Nanobody mutations against a Bacteroidota TetR-type protein

The target is an HTH tetR-type domain-containing protein from Bacteroidota: MDQKKLELLERASAVFMKYGLKSVTMDDLCREIGVSKKTIYKYFEDKNDLIATIIQFKIEVDKQACDMCTQGADNAIESLINISKFVIEQLKNVNPAVFRDLHKHYPAAAKLMNDHKWEFVLANIRENIVRGMSENLYRKTLNPDIISRYYVSGMDAIMDGQVYPYPEFKTDEVLTEILRFHIRGLANDNGITYLKEHFNREINE

The starting binder is this nanobody: QVQLVESGGGLVQAGGSLRLSCAASGFPGDPFLNAWYRQAPGKEREWVAAIFLGSSTIKYADSVKGRFTISRDNAKNTVYLQMNSLKPEDTAVYYCYVINHFVYWGQGTQVTVSA

Folding the sequences together gives this model.
Amino acid sequence: MDQKKLELLERASAVFMKYGLKSVTMDDLCREIGVSKKTIYKYFEDKNDLIATIIQFKIEVDKQACDMCTQGADNAIESLINISKFVIEQLKNVNPAVFRDLHKHYPAAAKLMNDHKWEFVLANIRENIVRGMSENLYRKTLNPDIISRYYVSGMDAIMDGQVYPYPEFKTDEVLTEILRFHIRGLANDNGITYLKEHFNREINE
Amino acid sequence: QVQLVESGGGLVQAGGSLRLSCAASGFPGDPFLNAWYRQAPGKEREWVAAIFLGSSTIKYADSVKGRFTISRDNAKNTVYLQMNSLKPEDTAVYYCYVINHFVYWGQGTQVTVSA
Repeated sequence: MDQKKLELLERASAVFMKYGLKSVTMDDLCREIGVSKKTIYKYFEDKNDLIATIIQFKIEVDKQACDMCTQGADNAIESLINISKFVIEQLKNVNPAVFRDLHKHYPAAAKLMNDHKWEFVLANIRENIVRGMSENLYRKTLNPDIISRYYVSGMDAIMDGQVYPYPEFKTDEVLTEILRFHIRGLANDNGITYLKEHFNREINE
Repeated sequence: QVQLVESGGGLVQAGGSLRLSCAASGFPGDPFLNAWYRQAPGKEREWVAAIFLGSSTIKYADSVKGRFTISRDNAKNTVYLQMNSLKPEDTAVYYCYVINHFVYWGQGTQVTVSA
């Protein structure tokens, strides 16, 4: 990746995540990050291209974080907690209008995010459930195919904005609650013991 | 602008020690994950050690457990890799790796362990 292109992506992403996608014109963006339109159009064809490129890079970061958390984890619970904390941190300061704008106004970028969710994320949640069952941390009577779809579909409800209206419900608080509910529904007695130890550490740090 | 600057590499005899440093600047707040990777000639880059700041969990690849220690000085925004009991198999370019909102790699530092 060209170093200048990455710098522009980082700065553009920050502006869009703060204010929303639709409300920020390319003129507004250039003014906010202090670059000429000539400079930004050297790297991006138009606003649609820029937004799709940002989404592609966020997806790649998410995949790499997920891979690191999975490979480095001693067990399924540790993996799930680390991945979930990453996702929550990435989303806690994102303006909810971003999700609505993406769906309504940027279909190419929306498709990238939706495919990522229903392919990569779904597979990883399913694999996590299977791993936790084999490690005797999750209840053995779970149906991983059903539970993984339940969990991923719950993410859609968060992004919808109608079920959890902002600012009454903050995205990071909703995600945290759903994670706690999900893990407690998966875990057997061994898993609960492990979760209590690591969950307390997370709260205090 | 985010920058990662590695140091501490060099030539050492088998059984010796080296301490690698990765100084980070330009990050808003603490990174989610700090890690070290290495790449030996003709091989793929492989994970060595990681520290997950969100959970304060530290993990090592099996090949380095008990010999390498990763640590972080939050005040200096610097991650260390203490490498003890070095073996010729540890010879590689060592890369600092950081995940925050984006993924960042250092330039790499050469570690050479002679028999």

The site is mostly helical. The binder's CDR3 lies along target E10, F57, V61, Q64, A65 and F86, its CDR1 meets M68, C69 and F86, and its CDR2 reaches toward the polar D74, E78, N82 and K85. Numbering is sequential along each chain, not by an antibody scheme, and all mutations are in the binder. Every structure and binding outcome here is predicted; nothing has been measured.

1. Does F to Y at position 52 reduce binding? No, predicted binding holds. This CDR2 ring still rests on target M68 and C69, and its new hydroxyl hydrogen-bonds to the M68 backbone. Binder W47 loses M68, perhaps offsetting the gain. The start remains the best design so far.

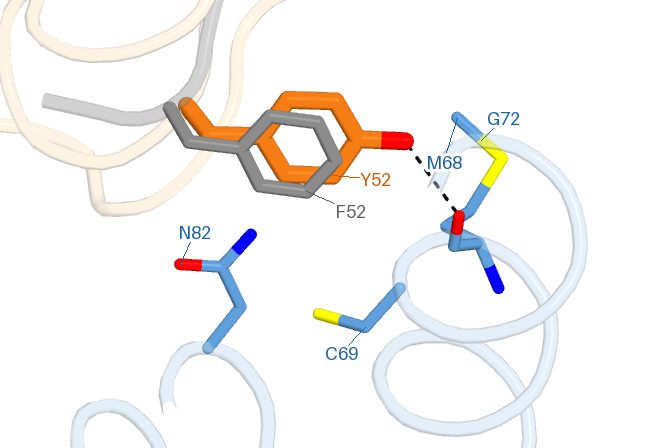
F to Y at position 52 beside target M68 and C69, with the old side chain gray, the new one orange and target residues blue. Dashes in these pictures mark polar contacts in a single prediction; the text goes by what most predictions agree on, which may be fewer bonds.

2. Should I expect A to M at position 35, F to S at 52, S to D at 55 and Y to W at 97 to leave binding intact, or change it? Change it, much for the worse, in the prediction. No reliable pose emerges. Losing the ring against target M68 and C69, or Y97's hydrogen bond to target Q64, could be responsible.

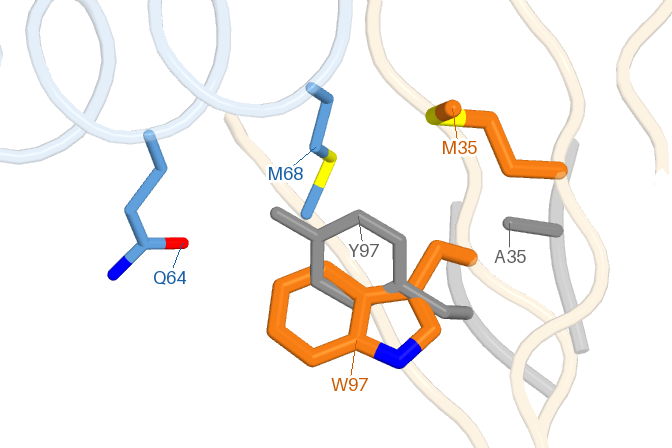
Y to W at position 97 and A to M at 35, with target Q64 and M68.

3. With F to V at position 52, G to N at 54, S to N at 56 and I to Y at 99, is binding tightened or loosened? Greatly loosened, by the look of the model, which cannot place the binder confidently. Position 52 again loses its ring, and tyrosine may be too bulky where I99 meets target A65 and F86.

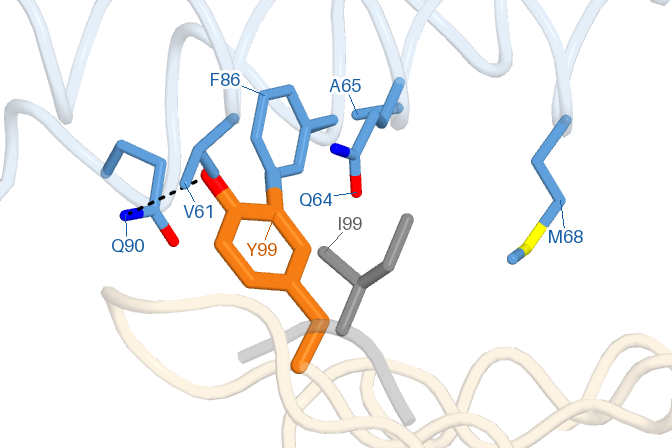
I to Y at position 99, with target A65, M68 and F86.

4. Give me a call on L to V at position 53, S to D at 55, H to Q at 101 and F to W at 102: keep, cut, or indifferent? Keep; predicted binding improves. D55 trades a hydrogen bond to target N82 for a salt bridge with K85. In CDR3, the broader W102 gives up target L6 but adds S13 and K58, while Q101 leaves Q90 and bonds to K58 through the backbone. V53 makes no lasting contact. No single mutation can claim the credit, and all four enter the best design so far.

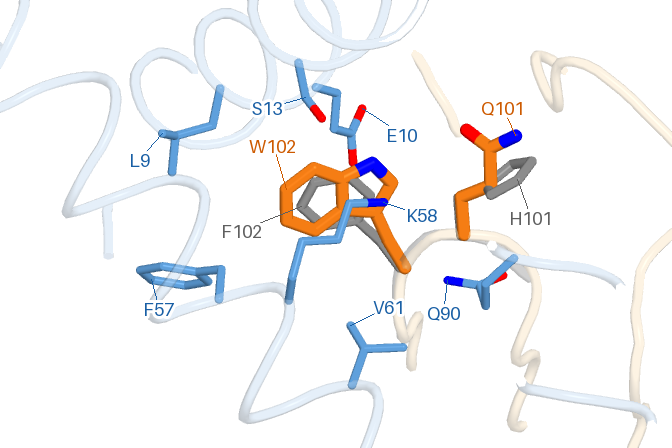
F to W at position 102 and H to Q at 101, with target S13, F57, K58 and Q90.

5. Does I to S at position 99 reduce binding? Yes, the prediction is weaker. Isoleucine sits against target A65 and F86, whereas serine only grazes F86 and Q90. The binder shifts, and its F32 and F52 leave target C69. A small polar side chain seems unable to fill this nonpolar spot, so I99 stays.

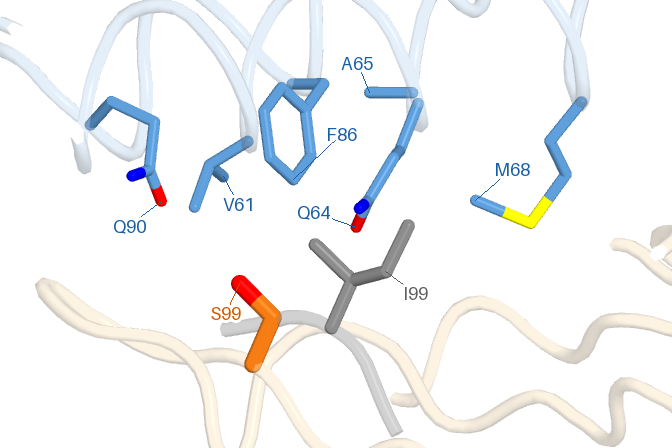
I to S at position 99, with target A65, F86 and Q90.

6. Should I expect F to P at position 32, Q to K at 101, W to Y at 102 and V to R at 103 to change binding? Yes, sharply for the worse, with no dependable pose computed. Proline removes the CDR1 ring from target C69 and F86, and arginine puts a charge where V103 touches target V61. Either could hurt.

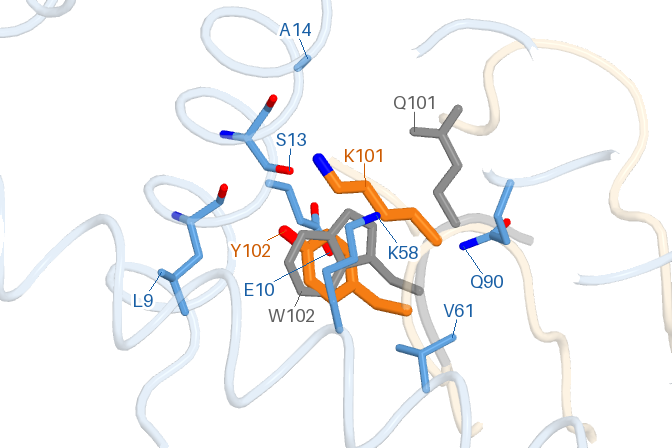
W to Y at position 102 and Q to K at 101, overlaid on the earlier design's pose near target E10 and K58.

7. With F to V at position 32, L to F at 33, Q to L at 101 and V to S at 103, is binding tightened or loosened? Much loosened, it appears, as the model settles on no pose. Side chains that covered target F86 and V61 shrink, while the one against M68 grows. Their effects cannot be separated.

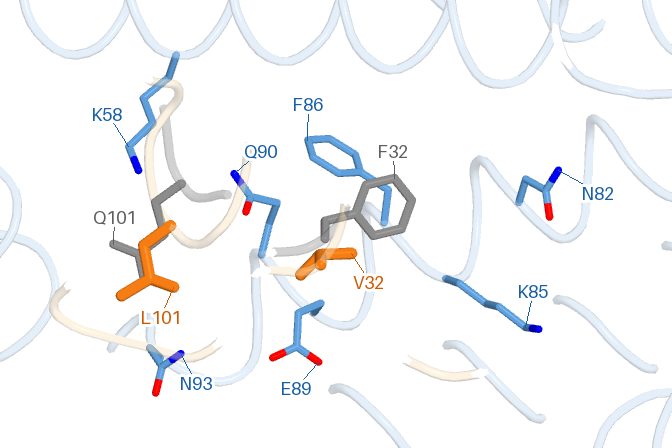
Q to L at position 101 and F to V at 32, with target K58, F86 and Q90.

8. What is the call on Y to K at position 97 with W to I at 102? Cut; modelled binding worsens. K97 still hydrogen-bonds to target Q64. I102 keeps L9 and F57 and reaches L6 but loses S13 and K58, suggesting that it covers this helical surface less well than tryptophan. Binder K59 also loses its salt bridge to target D74.

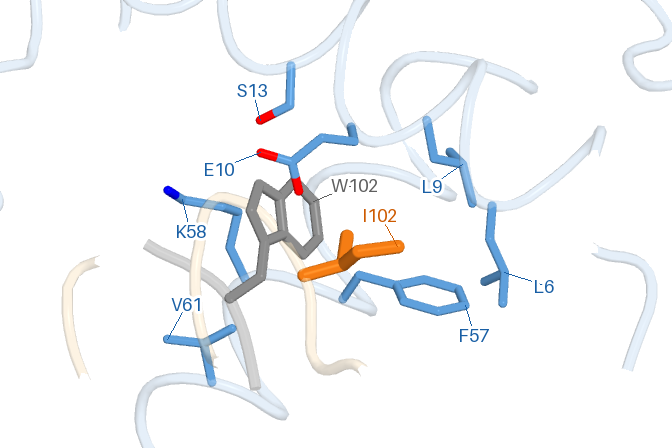
W to I at position 102, with target L9, S13, F57 and K58.

9. Does F to Y at position 52 reduce binding now that the first four mutations are in place? No, it increases predicted binding. Phenylalanine here touches only target C69, while tyrosine also reaches N82, a polar neighbor that may suit its hydroxyl. The same mutation was neutral earlier, so context evidently matters. Y52 joins the best design so far.

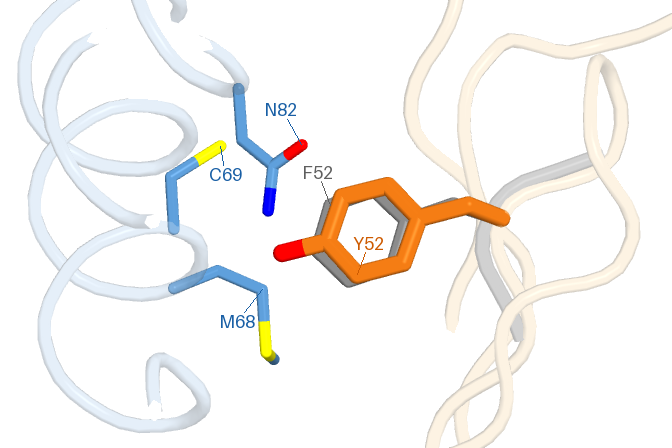
F to Y at position 52, with target M68, C69 and N82.

10. Should I expect F to A at position 32 and Y to W at 52 to leave binding intact? No, expect a large drop. W52 retains target C69 and N82, but A32 merely brushes E89 where phenylalanine lay across C69, K85 and F86. That lost surface is the likelier cause, though neither mutation is tested alone.

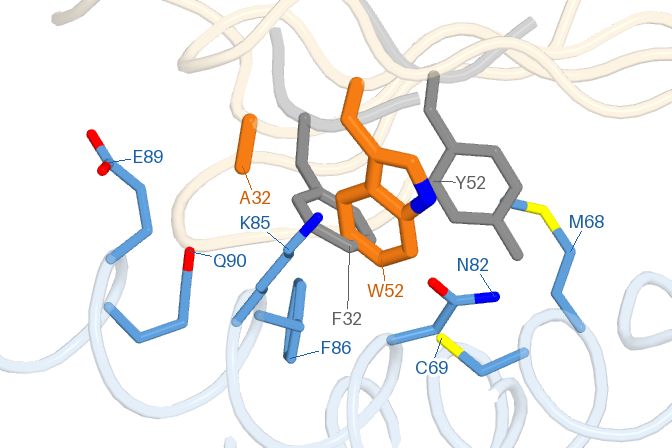
Y to W at position 52 and F to A at 32, with target C69, N82, K85 and F86.

11. With F to V at position 32, Y to K at 97, I to F at 99 and Y to W at 104, is binding tightened or loosened? Loosened considerably, the model says. F99 adds target Q64 and M68, and W104 adds L6 and E7. However, V32 drops C69 and K85, and K97 drops M68. New contacts apparently cannot make up for those two lost rings.

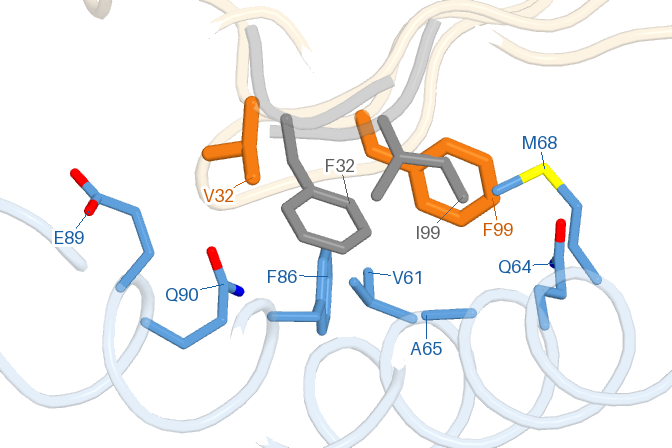
I to F at position 99 and F to V at 32, with target A65, M68 and F86.

12. Give me a call on T to R at position 57: keep, cut, or indifferent? Indifferent; predicted binding is about flat. Threonine hardly reaches target E78, whereas arginine forms a salt bridge with it and a hydrogen bond to N82. It also brings positive charge near target K85, and binder Y52 leaves C69, which may cancel the benefit. T57 stays for now.

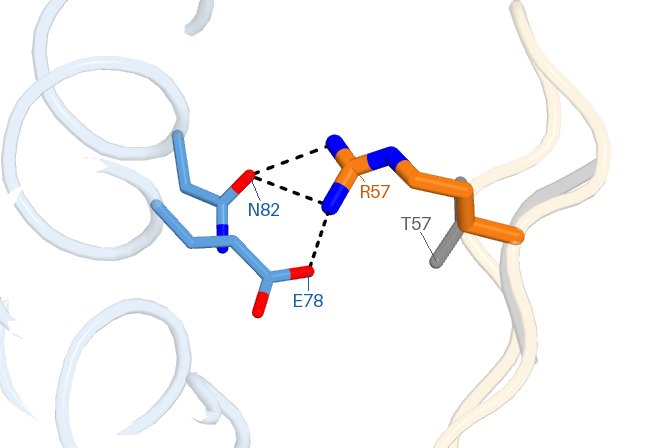
T to R at position 57, with target E78 and N82.

13. Do Y to H at position 52 and D to R at 55 reduce binding? Yes, the computed loss is large. R55 replaces the salt bridge to target K85 with two neighboring positive charges, and the smaller H52 scarcely meets C69 and N82. Both plausibly contribute.

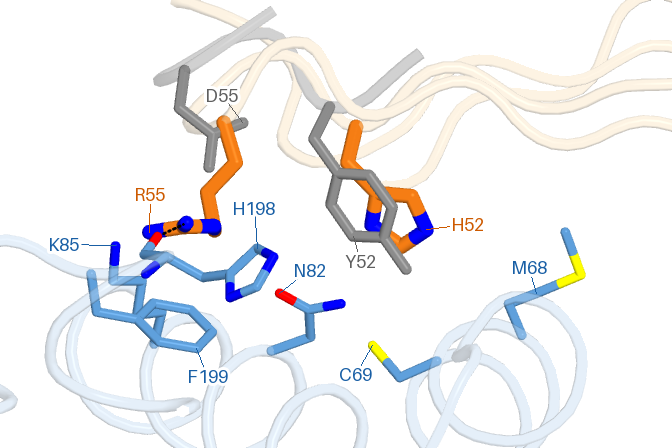
D to R at position 55 and Y to H at 52, with target C69, N82 and K85.

14. Should I expect F to V at position 32, I to V at 99, N to R at 100 and Y to F at 104 to change binding? Yes, it is predicted to be far worse, and the pose is uncertain. Two side chains resting on target F86 shrink together, and a long charged one arrives beside them, so there are several suspects.

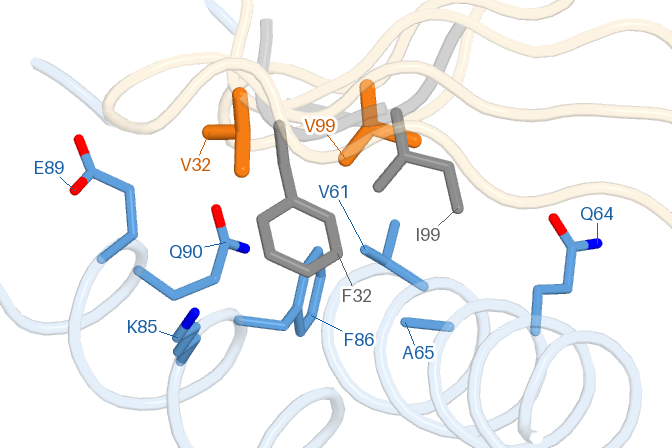
F to V at position 32 and I to V at 99, with target A65, K85 and F86.

15. With L to A at position 33 and T to R at 57, is binding tightened or loosened? Tightened, by the look of the prediction. R57 again engages target E78 and N82, and A33 still touches M68. Binder Y52 moves from C69 onto M68 and hydrogen-bonds to N82, while Y97 bonds to the Q64 backbone. Since R57 alone was neutral, alanine seems to matter, perhaps by letting its neighbors settle around M68. Both enter the best design so far.

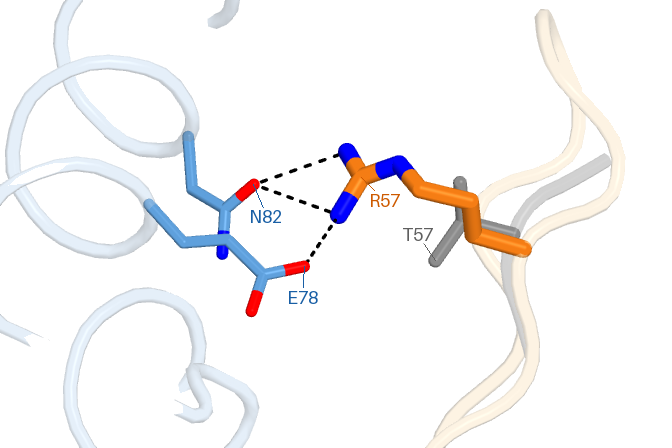
T to R at position 57, with target E78 and N82.

16. Keep, cut, or indifferent on F to M at position 32 with Y to H at 97? Cut; modelled binding falls steeply. M32 holds target F86 but swaps K85 for E89. H97 still bonds to Q64 but no longer covers M68, and binder Y52 loses N82. The larger rings may brace the surrounding contacts.

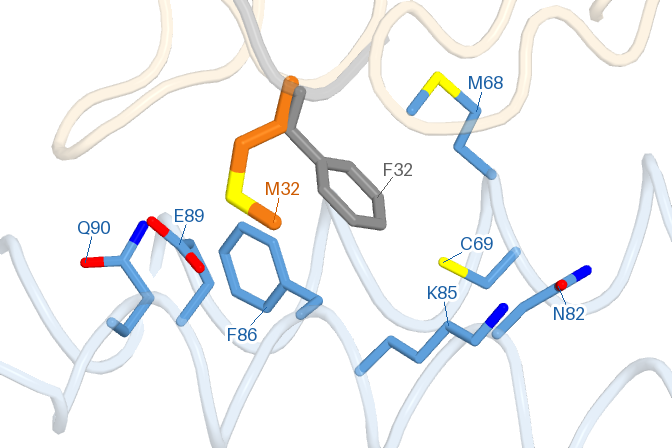
F to M at position 32, with target K85, F86 and E89.

17. Do R to S at position 57 and W to F at 102 reduce binding? Yes, greatly, according to the model. Serine abandons target E78 and N82, and F102 no longer reaches V61. Binder Y52 and Y97 also lose hydrogen bonds, so the damage seems to spread beyond the mutated sites.

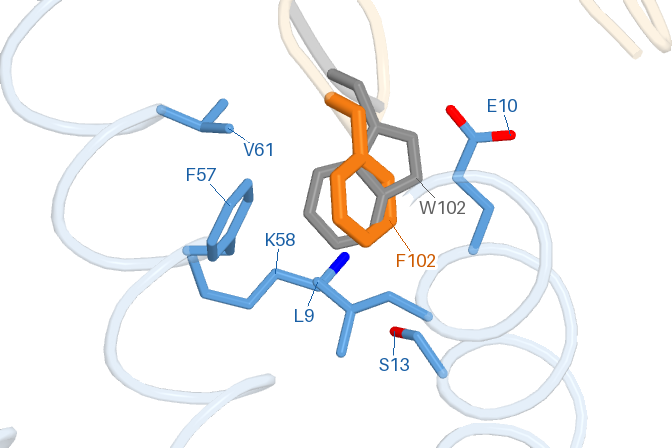
W to F at position 102, with target E10, F57, K58 and V61.

The best design overall is mutant 15, which has a confidently modelled interface and is predicted to bind far better than the start. It carries A33, Y52, V53, D55, R57, Q101 and W102: QVQLVESGGGLVQAGGSLRLSCAASGFPGDPFANAWYRQAPGKEREWVAAIYVGDSRIKYADSVKGRFTISRDNAKNTVYLQMNSLKPEDTAVYYCYVINQWVYWGQGTQVTVSA

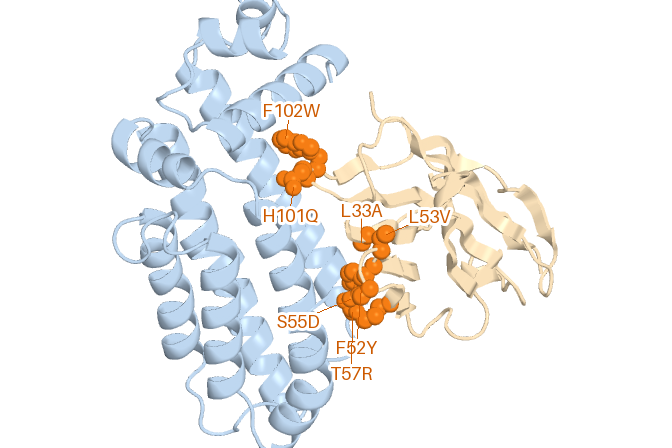
The final complex, with the target pale blue, the binder pale orange and side chains that differ from the start as orange spheres.

What does this target want from a binder? The predictions favor a nonpolar center, with binder F32 against target K85 and F86, and I99 against A65 and F86. Around target M68 they favor tyrosines at 52 and 97, which both pack and hydrogen-bond, and a small alanine at 33 when paired with R57. At one edge, binder W102 and V103 cover the target's F57 and V61 patch. At the other, they favor matched charges: binder D55 opposite target K85, and R57 and K59 facing the acidic E78 and D74.

They argue against a small polar residue at 99, a positive charge at 55, and replacing the rings at 32, 97 or 102 or shrinking the one at 52. Only the first of these warnings rests on a single mutation; the others are inferred from combinations.